Scientist: The target is a bacterial STAS domain-containing protein: METFELKVTDQQGNVAVLEIAGYINNEGGEVIAKEARKLIDAGRHTLLLDLRATRIINSIGISLLLEVLEHTLEVKGTLAFCSLTPSIAKTFQIMGLAQYTRIFPDRVTALTELLPSQ

The starting binder is: SYKTGKAVLLMMYKKYKIFAANPGSKENRENAEALKNIIDASHSDFHSGSIEESYKYLDEEVAKQ

Here is the predicted structure of the unmutated complex.
Amino acid sequence: METFELKVTDQQGNVAVLEIAGYINNEGGEVIAKEARKLIDAGRHTLLLDLRATRIINSIGISLLLEVLEHTLEVKGTLAFCSLTPSIAKTFQIMGLAQYTRIFPDRVTALTELLPSQ
Amino acid sequence: SYKTGKAVLLMMYKKYKIFAANPGSKENRENAEALKNIIDASHSDFHSGSIEESYKYLDEEVAKQ
């Protein structure tokens, strides 16, 4: 039985990392959107979603990620992803989501780019 | 949301049809496959029936736009 899990694992400066495991559908997307809103309201204006353990996303899940994007843009923040499967990455490109977000191959690369120098 | 999720599905379906109609290109085949995976994971949220019946439903919804 697949379950959806979300863990906030790294909160340095204005950057927070959300580790996601499972299916990003209506239920999983709502969990992401709620936690993202909390983090943004708390001053974390750069959100990195680590999708290492996500193989499947559906259209409602994508729509909820678009809501997260809108919230980050409202505060002039950044929404980023890492560890996307090739299929999900291609979908983000086709839908134009990649144009408004940062996409990295892995978490280490993403944090190197997103965290302030020194 | 249900409404925004349906709009996303319809947009993906429109793009899917374009890529699937031009299968000679490797890029088009890969794009179509990526979108098909998500459409197949999404259709039952908006229409009950077989996959084939759901694609017919999606054709009809796109035509209303």
């Amino acid at each position: 039985m697949e379950t959806f899990e979300l863990k906030v694992t790294d909160q340095q400066g204005n950057v927070a990392v959300l580790e996601i495991a499972g299916y990003i559908n209506n239920e999983g997307g709502e969990v992401i959107a709620k936690e993202a809103r909390k983090l943004i309201d708390a001053g974390r204006h750069t959100l990195l979603l680590d999708l290492r353990a996500t193989r499947i996303i559906n259209s409602i899940g994508i729509s909820l990620l678009l809501e997260v994007l809108e919230h980050t843009l409202e505060v002039k923040g950044t929404l980023a992803f890492c560890s996307l499967t090739p299929s999900i990455a291609k979908t983000f490109q086709i839908m134009g989501l990649a144009q408004y977000t940062r996409i990295f191959p892995d978490r280490v690369t993403a944090l190197t780019e997103l965290l302030p120098s020194q | 949301s249900y409404k925004t999720g349906k709009a996303v599905l319809l947009m993906m379906y429109k793009k899917y049809k374009i890529f699937a109609a031009n299968p000679g290109s490797k890029e088009n085949r890969e794009n179509a496959e990526a979108l098909k995976n998500i459409i197949d994971a999404s259709h039952s949220d908006f229409h009950s029936g077989s996959i084939e019946e759901s694609y017919k439903y999606l054709d009809e919804e796109v035509a209303k736009q």

All structures and binding effects here are computed, not measured.

Binder A34 rests on target K90, I38 on I57, N58, I62 and T91, and F46 on I60. How's binding affected by A34E+I38W+F46S?

Colleague: Very negatively, in the prediction. E34 hydrogen-bonds to target S87 and W38 to the I57 backbone, but S46 leaves I60. Crowding and lost hydrophobic packing may outweigh the new bonds.

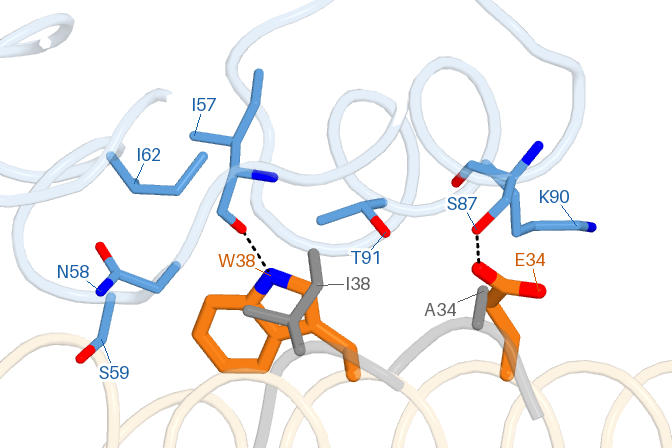
I38W and A34E by target I57, S87 and K90, with old side chains gray, new ones orange and target residues blue. Only one of the repeated predictions is pictured each time, with dashes for its possible hydrogen bonds; the description keeps to bonds found in a majority of the models.

Scientist: Binder S1 makes a backbone hydrogen bond to target S63, and F46 covers I60. Is S1M+F46V a help, a hindrance, or neither?

Colleague: A large predicted hindrance. Neither new residue keeps hold of the target. Valine may be too short to reach I60.

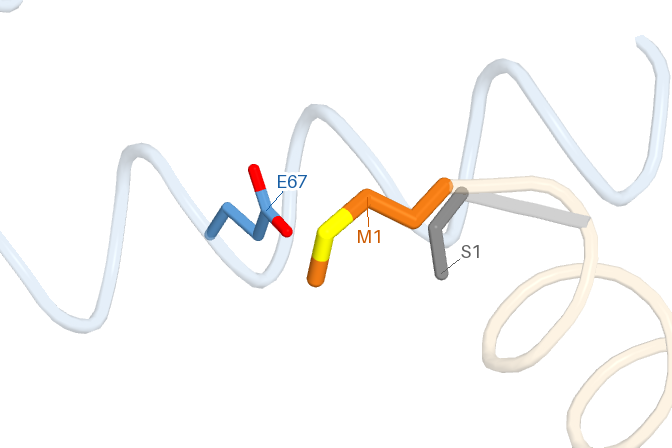
S1M with target E67.

Scientist: Binder I38, in helix 2, meets target I57, N58, I62 and T91. Rate I38V alone: helps, hurts, or neutral?

Colleague: It's predicted to help, and becomes the reference. V38 keeps those partners except I62, and binder N37 gains a hydrogen bond to target S87. Removing a carbon probably lets the helix settle better.

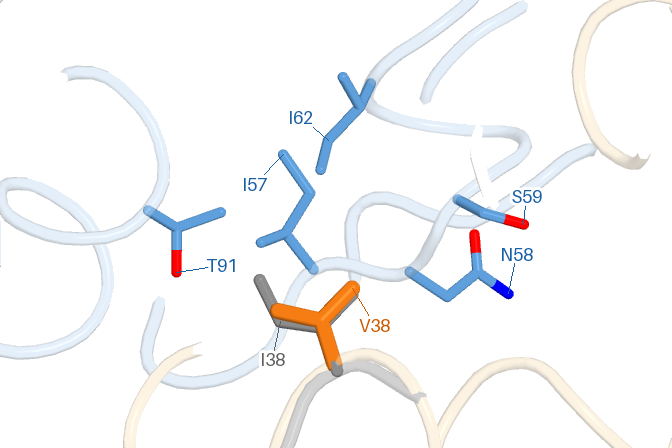
I38V among target I57, N58, I62 and T91.

Scientist: Binder L9 grazes target S59, S42 hydrogen-bonds to that serine's backbone, and D45 bonds to N58 and touches I60. How does L9Y+S42Y+D45M affect binding?

Colleague: Very negatively, as modelled. The binder sits differently, with Y42 at target S63, L66 and E70, M45 at I60, S63 and L64, and Y9 free. Tyrosine may not fit where S42 sat.

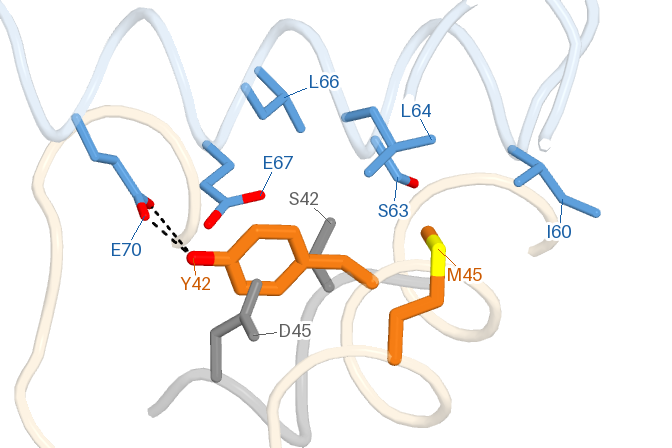
S42Y and D45M near target I60, S63, L66 and E70, with the old binder laid onto the new pose.

Scientist: Binder S1 only skims the target, E30 forms a salt bridge with target K90, and D45 meets N58 and I60. Your verdict on S1Y+E30W+D45Y?

Colleague: A predicted hindrance. Y1 reaches target L64, and Y45 bonds to N25 instead of N58. Tryptophan cannot keep the salt bridge, which may contribute to the loss.

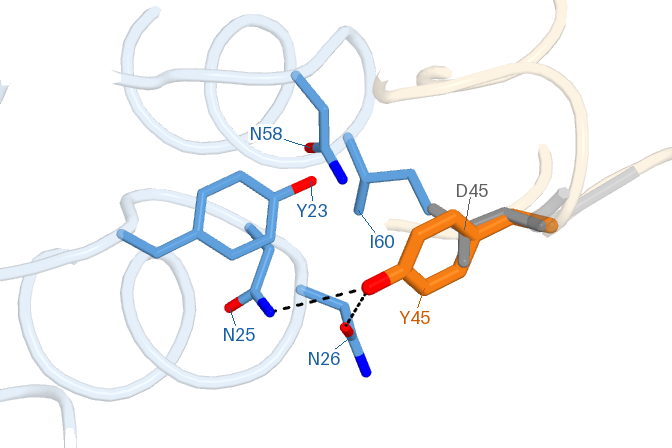
D45Y near target N25, N58 and I60.

Scientist: Binder K15 lies against target I94, and F46 against I60. Does K15I+F46L help, hurt, or neither?

Colleague: It's expected to hurt. Both residues keep their partners, so the contacts don't explain it. Perhaps leucine covers I60 less well than a broad aromatic ring.

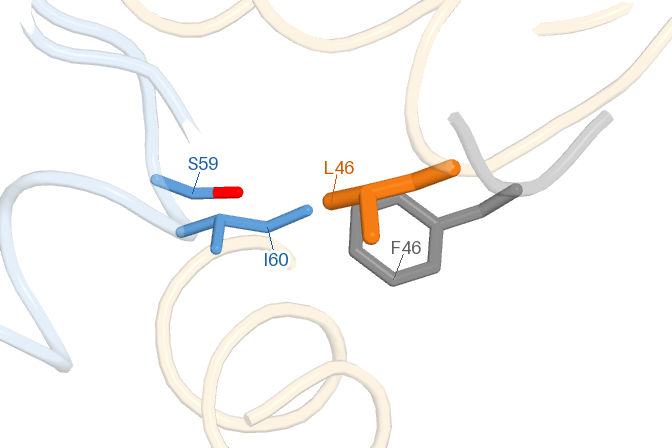
F46L beside target S59 and I60.

Scientist: Binder V8, in helix 1, nestles against target S59, I62 and S63, while S1 is peripheral and F46 touches I60. How's binding affected by S1M+V8F+F46Y?

Colleague: Negatively, by prediction. M1 is free and Y46 keeps I60, while F8 meets target S63, L66 and M95. Its ring may be too large for the spot by S59 and I62.

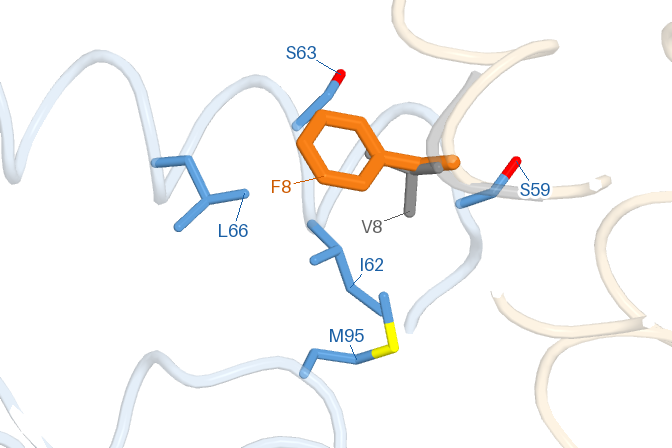
V8F among target S59, I62, S63, L66 and M95.

Scientist: Binder G5 and A41 make backbone hydrogen bonds to target S59 and Y23 respectively, and N37 bonds to S87. Is G5L+N37K+A41G a help, a hindrance, or neither?

Colleague: A computed hindrance. G41 bonds to Y23 and N58, but L5 and K37 lose their bonds. Glycine at 5 probably permits a close approach that leucine blocks.

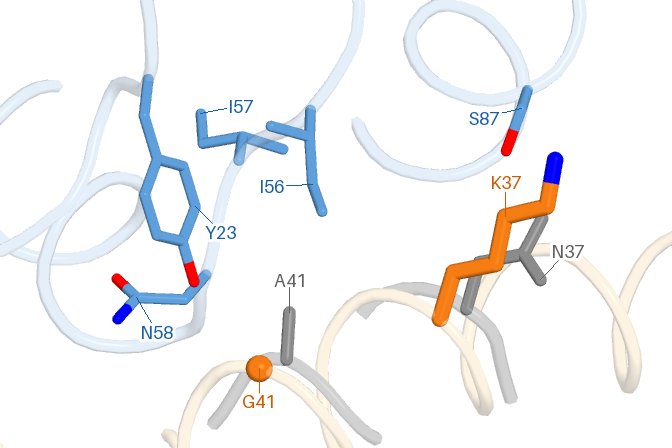
A41G and N37K near target Y23, N58 and S87.

Scientist: Binder E30 pairs with target K90, V38 touches I57, N58 and T91, and S42 bonds to the S59 backbone. How do you rate E30K+V38I+S42T?

Colleague: It hurts predicted binding badly. I38 keeps the same partners and T42 keeps its bond, but the salt bridge goes, as does binder N37's bond to S87. Like charges near K90 and added bulk are both plausible causes.

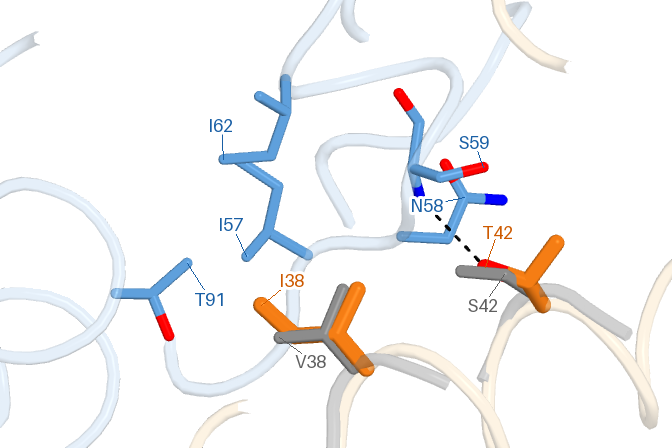
V38I and S42T by target I57, N58, S59 and T91.

Scientist: Binder A34 sits against target S87 and K90. How does A34L affect binding?

Colleague: Very negatively, the prediction says. L34 adds target T91, but binder N37 loses its S87 bond and V38 leaves I57. The larger side chain probably wedges helix 2 out of place.

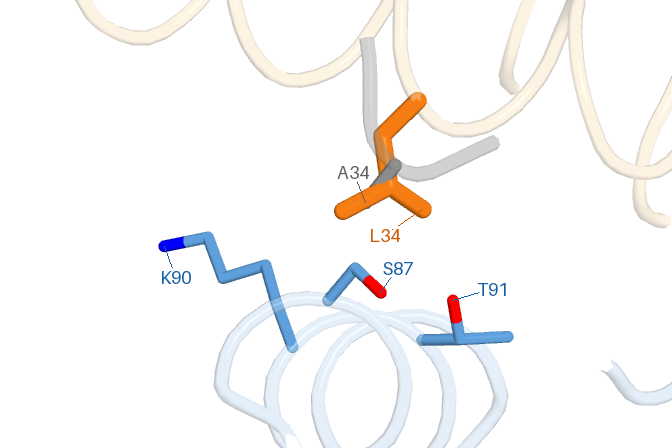
A34L against target S87, K90 and T91.

Scientist: Binder T4 touches target S63, while D45 bonds to N58 and leans on I60. Your verdict on T4A+D45A?

Colleague: Neither help nor hindrance in the prediction, so the reference stays. Both alanines only brush the target, suggesting that the old contacts add little.

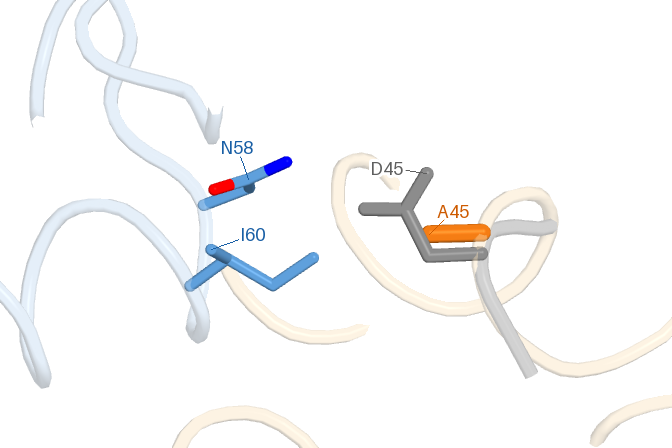
D45A beside target N58 and I60.

Scientist: Binder L35 rests on target I94, and T4 on S63. Rate T4A+L35A: helps, hurts, or neutral?

Colleague: It helps, as computed, and this mutant becomes the reference. The alanines hardly reach the target, but binder V8 gains target M95, M12 trades I62 for I94, and V38 trades I57 for I62. Trimming may let the neighbours repack, though neither substitution can take sole credit.

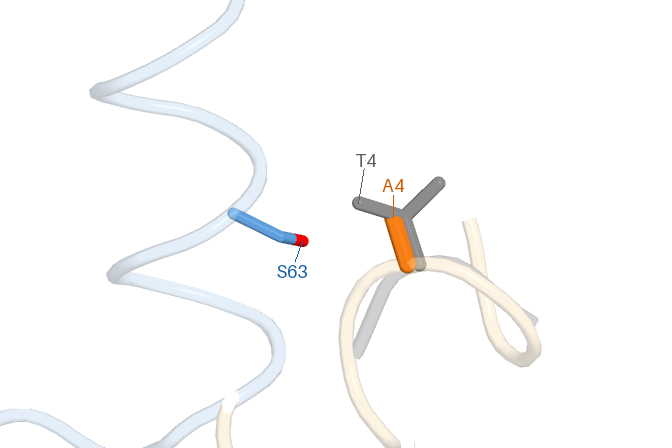
T4A beside target S63.

Scientist: Binder N31 bonds to target K90 and touches I94, A34 meets K90, and F46 covers I60. How's binding affected by N31E+A34E+F46N?

Colleague: Very negatively, in the prediction. No reliable arrangement emerges, so there are no contacts to interpret. Enlarging 34 and removing the ring at 46 are suspects, given the earlier mutants.

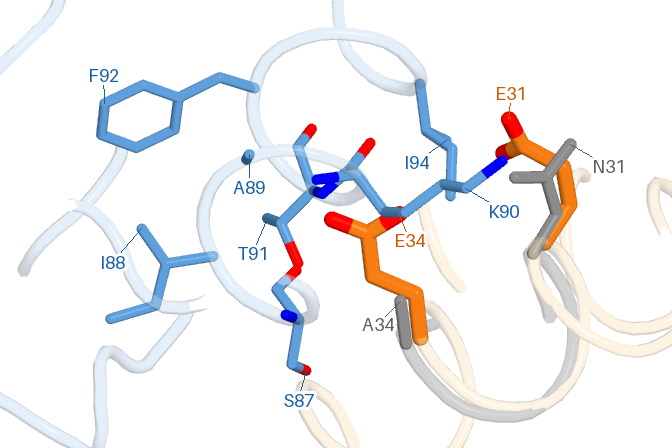
A34E and N31E near target S87, K90 and I94, with the mutant laid onto the earlier design's pose.

Scientist: Binder K15 lies along target I94. Is K15Y a help, a hindrance, or neither?

Colleague: Neither, really, as modelled, and it isn't kept. Y15 also rests on I94. Lysine's carbon chain and tyrosine's ring probably supply comparable nonpolar surface.

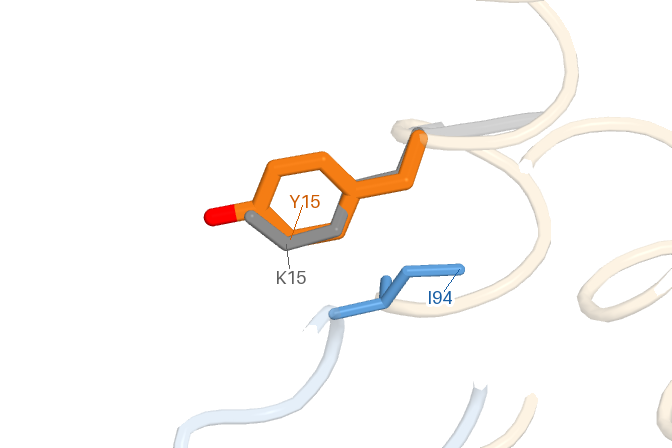
K15Y beside target I94.

Scientist: Binder N31 hydrogen-bonds to target K90, and S42 to S59. Does N31W+S42H help, hurt, or neither?

Colleague: It's predicted to hurt greatly. W31 spreads over target K90, Q93 and I94, but both positions lose their hydrogen bonds, as does binder A41. The rings may keep polar partners too far apart.

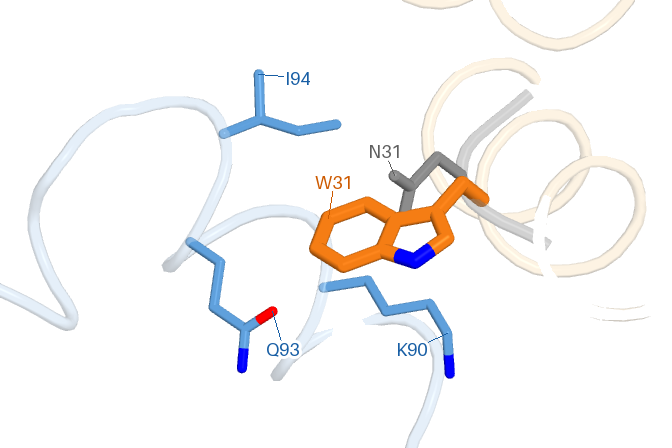
N31W by target K90, Q93 and I94.

Scientist: Binder G5 and S42 both bond to target S59, and V38 touches N58, I62 and T91. How does G5L+V38L+S42Q affect binding?

Colleague: Very negatively, by prediction, and the binder's placement is uncertain. Each substitution enlarges a residue close to the target, so crowding is plausible, but there are no contacts to confirm it.

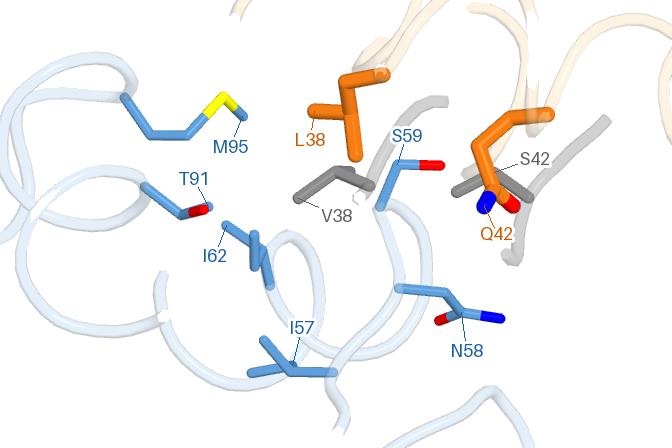
V38L and S42Q near target N58, S59, I62 and T91.

Scientist: Binder M12 touches target I94 and M95, A35 grazes I94, and H43 has no lasting partner. Your verdict on M12L+A35L+H43V?

Colleague: A predicted help, making this the reference. The restored L35 lies against target T91 and I94, L12 makes only light contact, and V43 stays off the target. Leucines at 12 and 35 may share the space better, but the individual effects can't be separated.

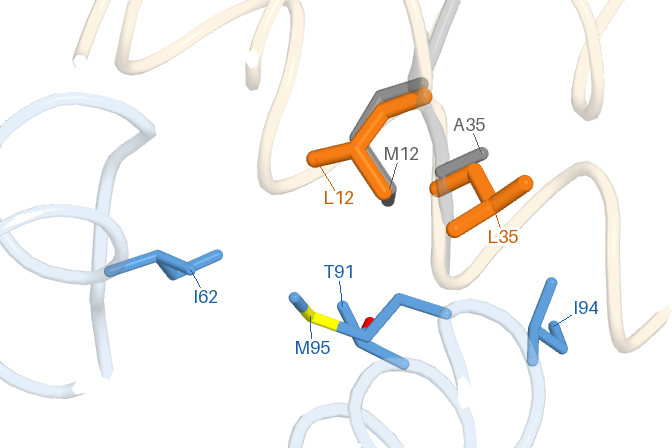
M12L and A35L by target I62, T91, I94 and M95.

Scientist: Binder M11 meets target M95, V38 meets N58 and T91, and F46 meets I60. How do you rate M11Y+V38S+F46W?

Colleague: It hurts, as modelled. W46 keeps I60, and Y11 and S38 bond to the backbones of target I94 and I57 respectively. Those bonds may not repay the loss of valine's packing and of binder N31's bond to K90.

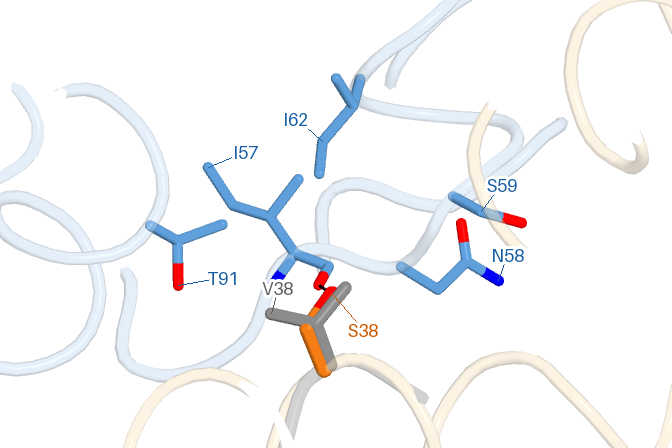
V38S among target I57, N58 and T91.

Scientist: Binder D45 still bonds to target N58 and touches I60. How's binding affected by D45S?

Colleague: It isn't, really, in the prediction, so the reference stands. S45 only skims both. Water may readily replace aspartate's hydrogen bond, which would also fit the alanine result.

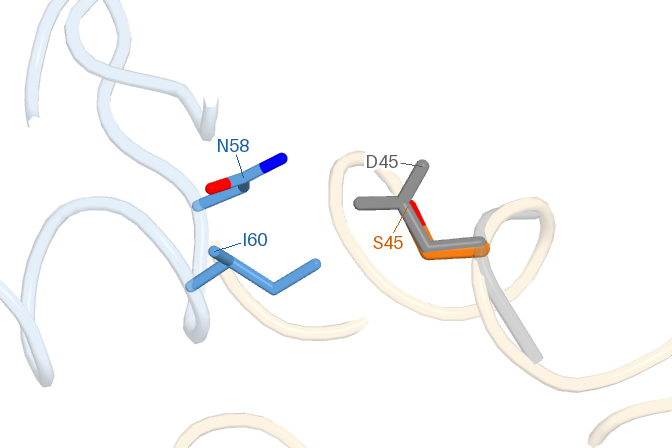
D45S beside target N58 and I60.

Scientist: Which design comes out best overall?

Colleague: The one carrying T4A+M12L+I38V+H43V, predicted to bind far better than the start, with a confidently modelled interface: SYKAGKAVLLMLYKKYKIFAANPGSKENRENAEALKNVIDASVSDFHSGSIEESYKYLDEEVAKQ

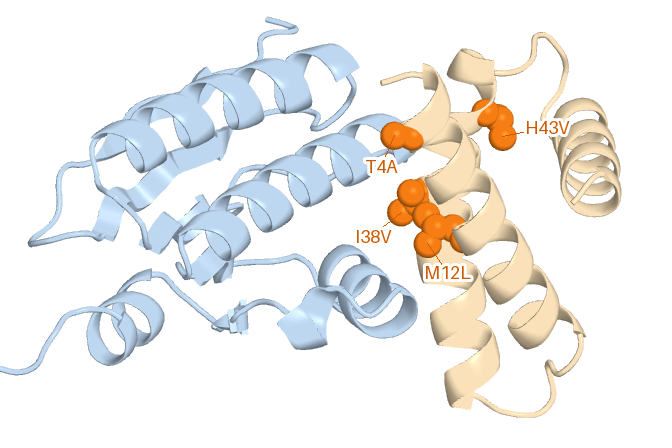
The final complex, with the target pale blue, the binder pale orange and side chains that differ from the start as orange spheres.

Scientist: What does this target want from a binder?

Colleague: The predictions favor small residues where the helices come closest. The clearest cases, each isolated by a single substitution, are binder A34 against target S87 and K90, and V38 against N58 and T91. Combined substitutions suggest keeping G5 and S42 small too, so they can bond to target S59.

They also favor nonpolar cover: binder V8 on target I62, M11 on M95, F46 on I60, and F19, L35 and lysine or tyrosine at 15 on I94. Polar partners complete the fit, with binder E30 and N31 at target K90, N37 at S87, and the A41 backbone at Y23 and N58. Position 45 tolerates small replacements.

Avoid added bulk at binder 34 and 38, and probably at 5, 8 and 42. Be wary of replacing F46: every mutant that does so is predicted to bind worse, although each carries other substitutions too.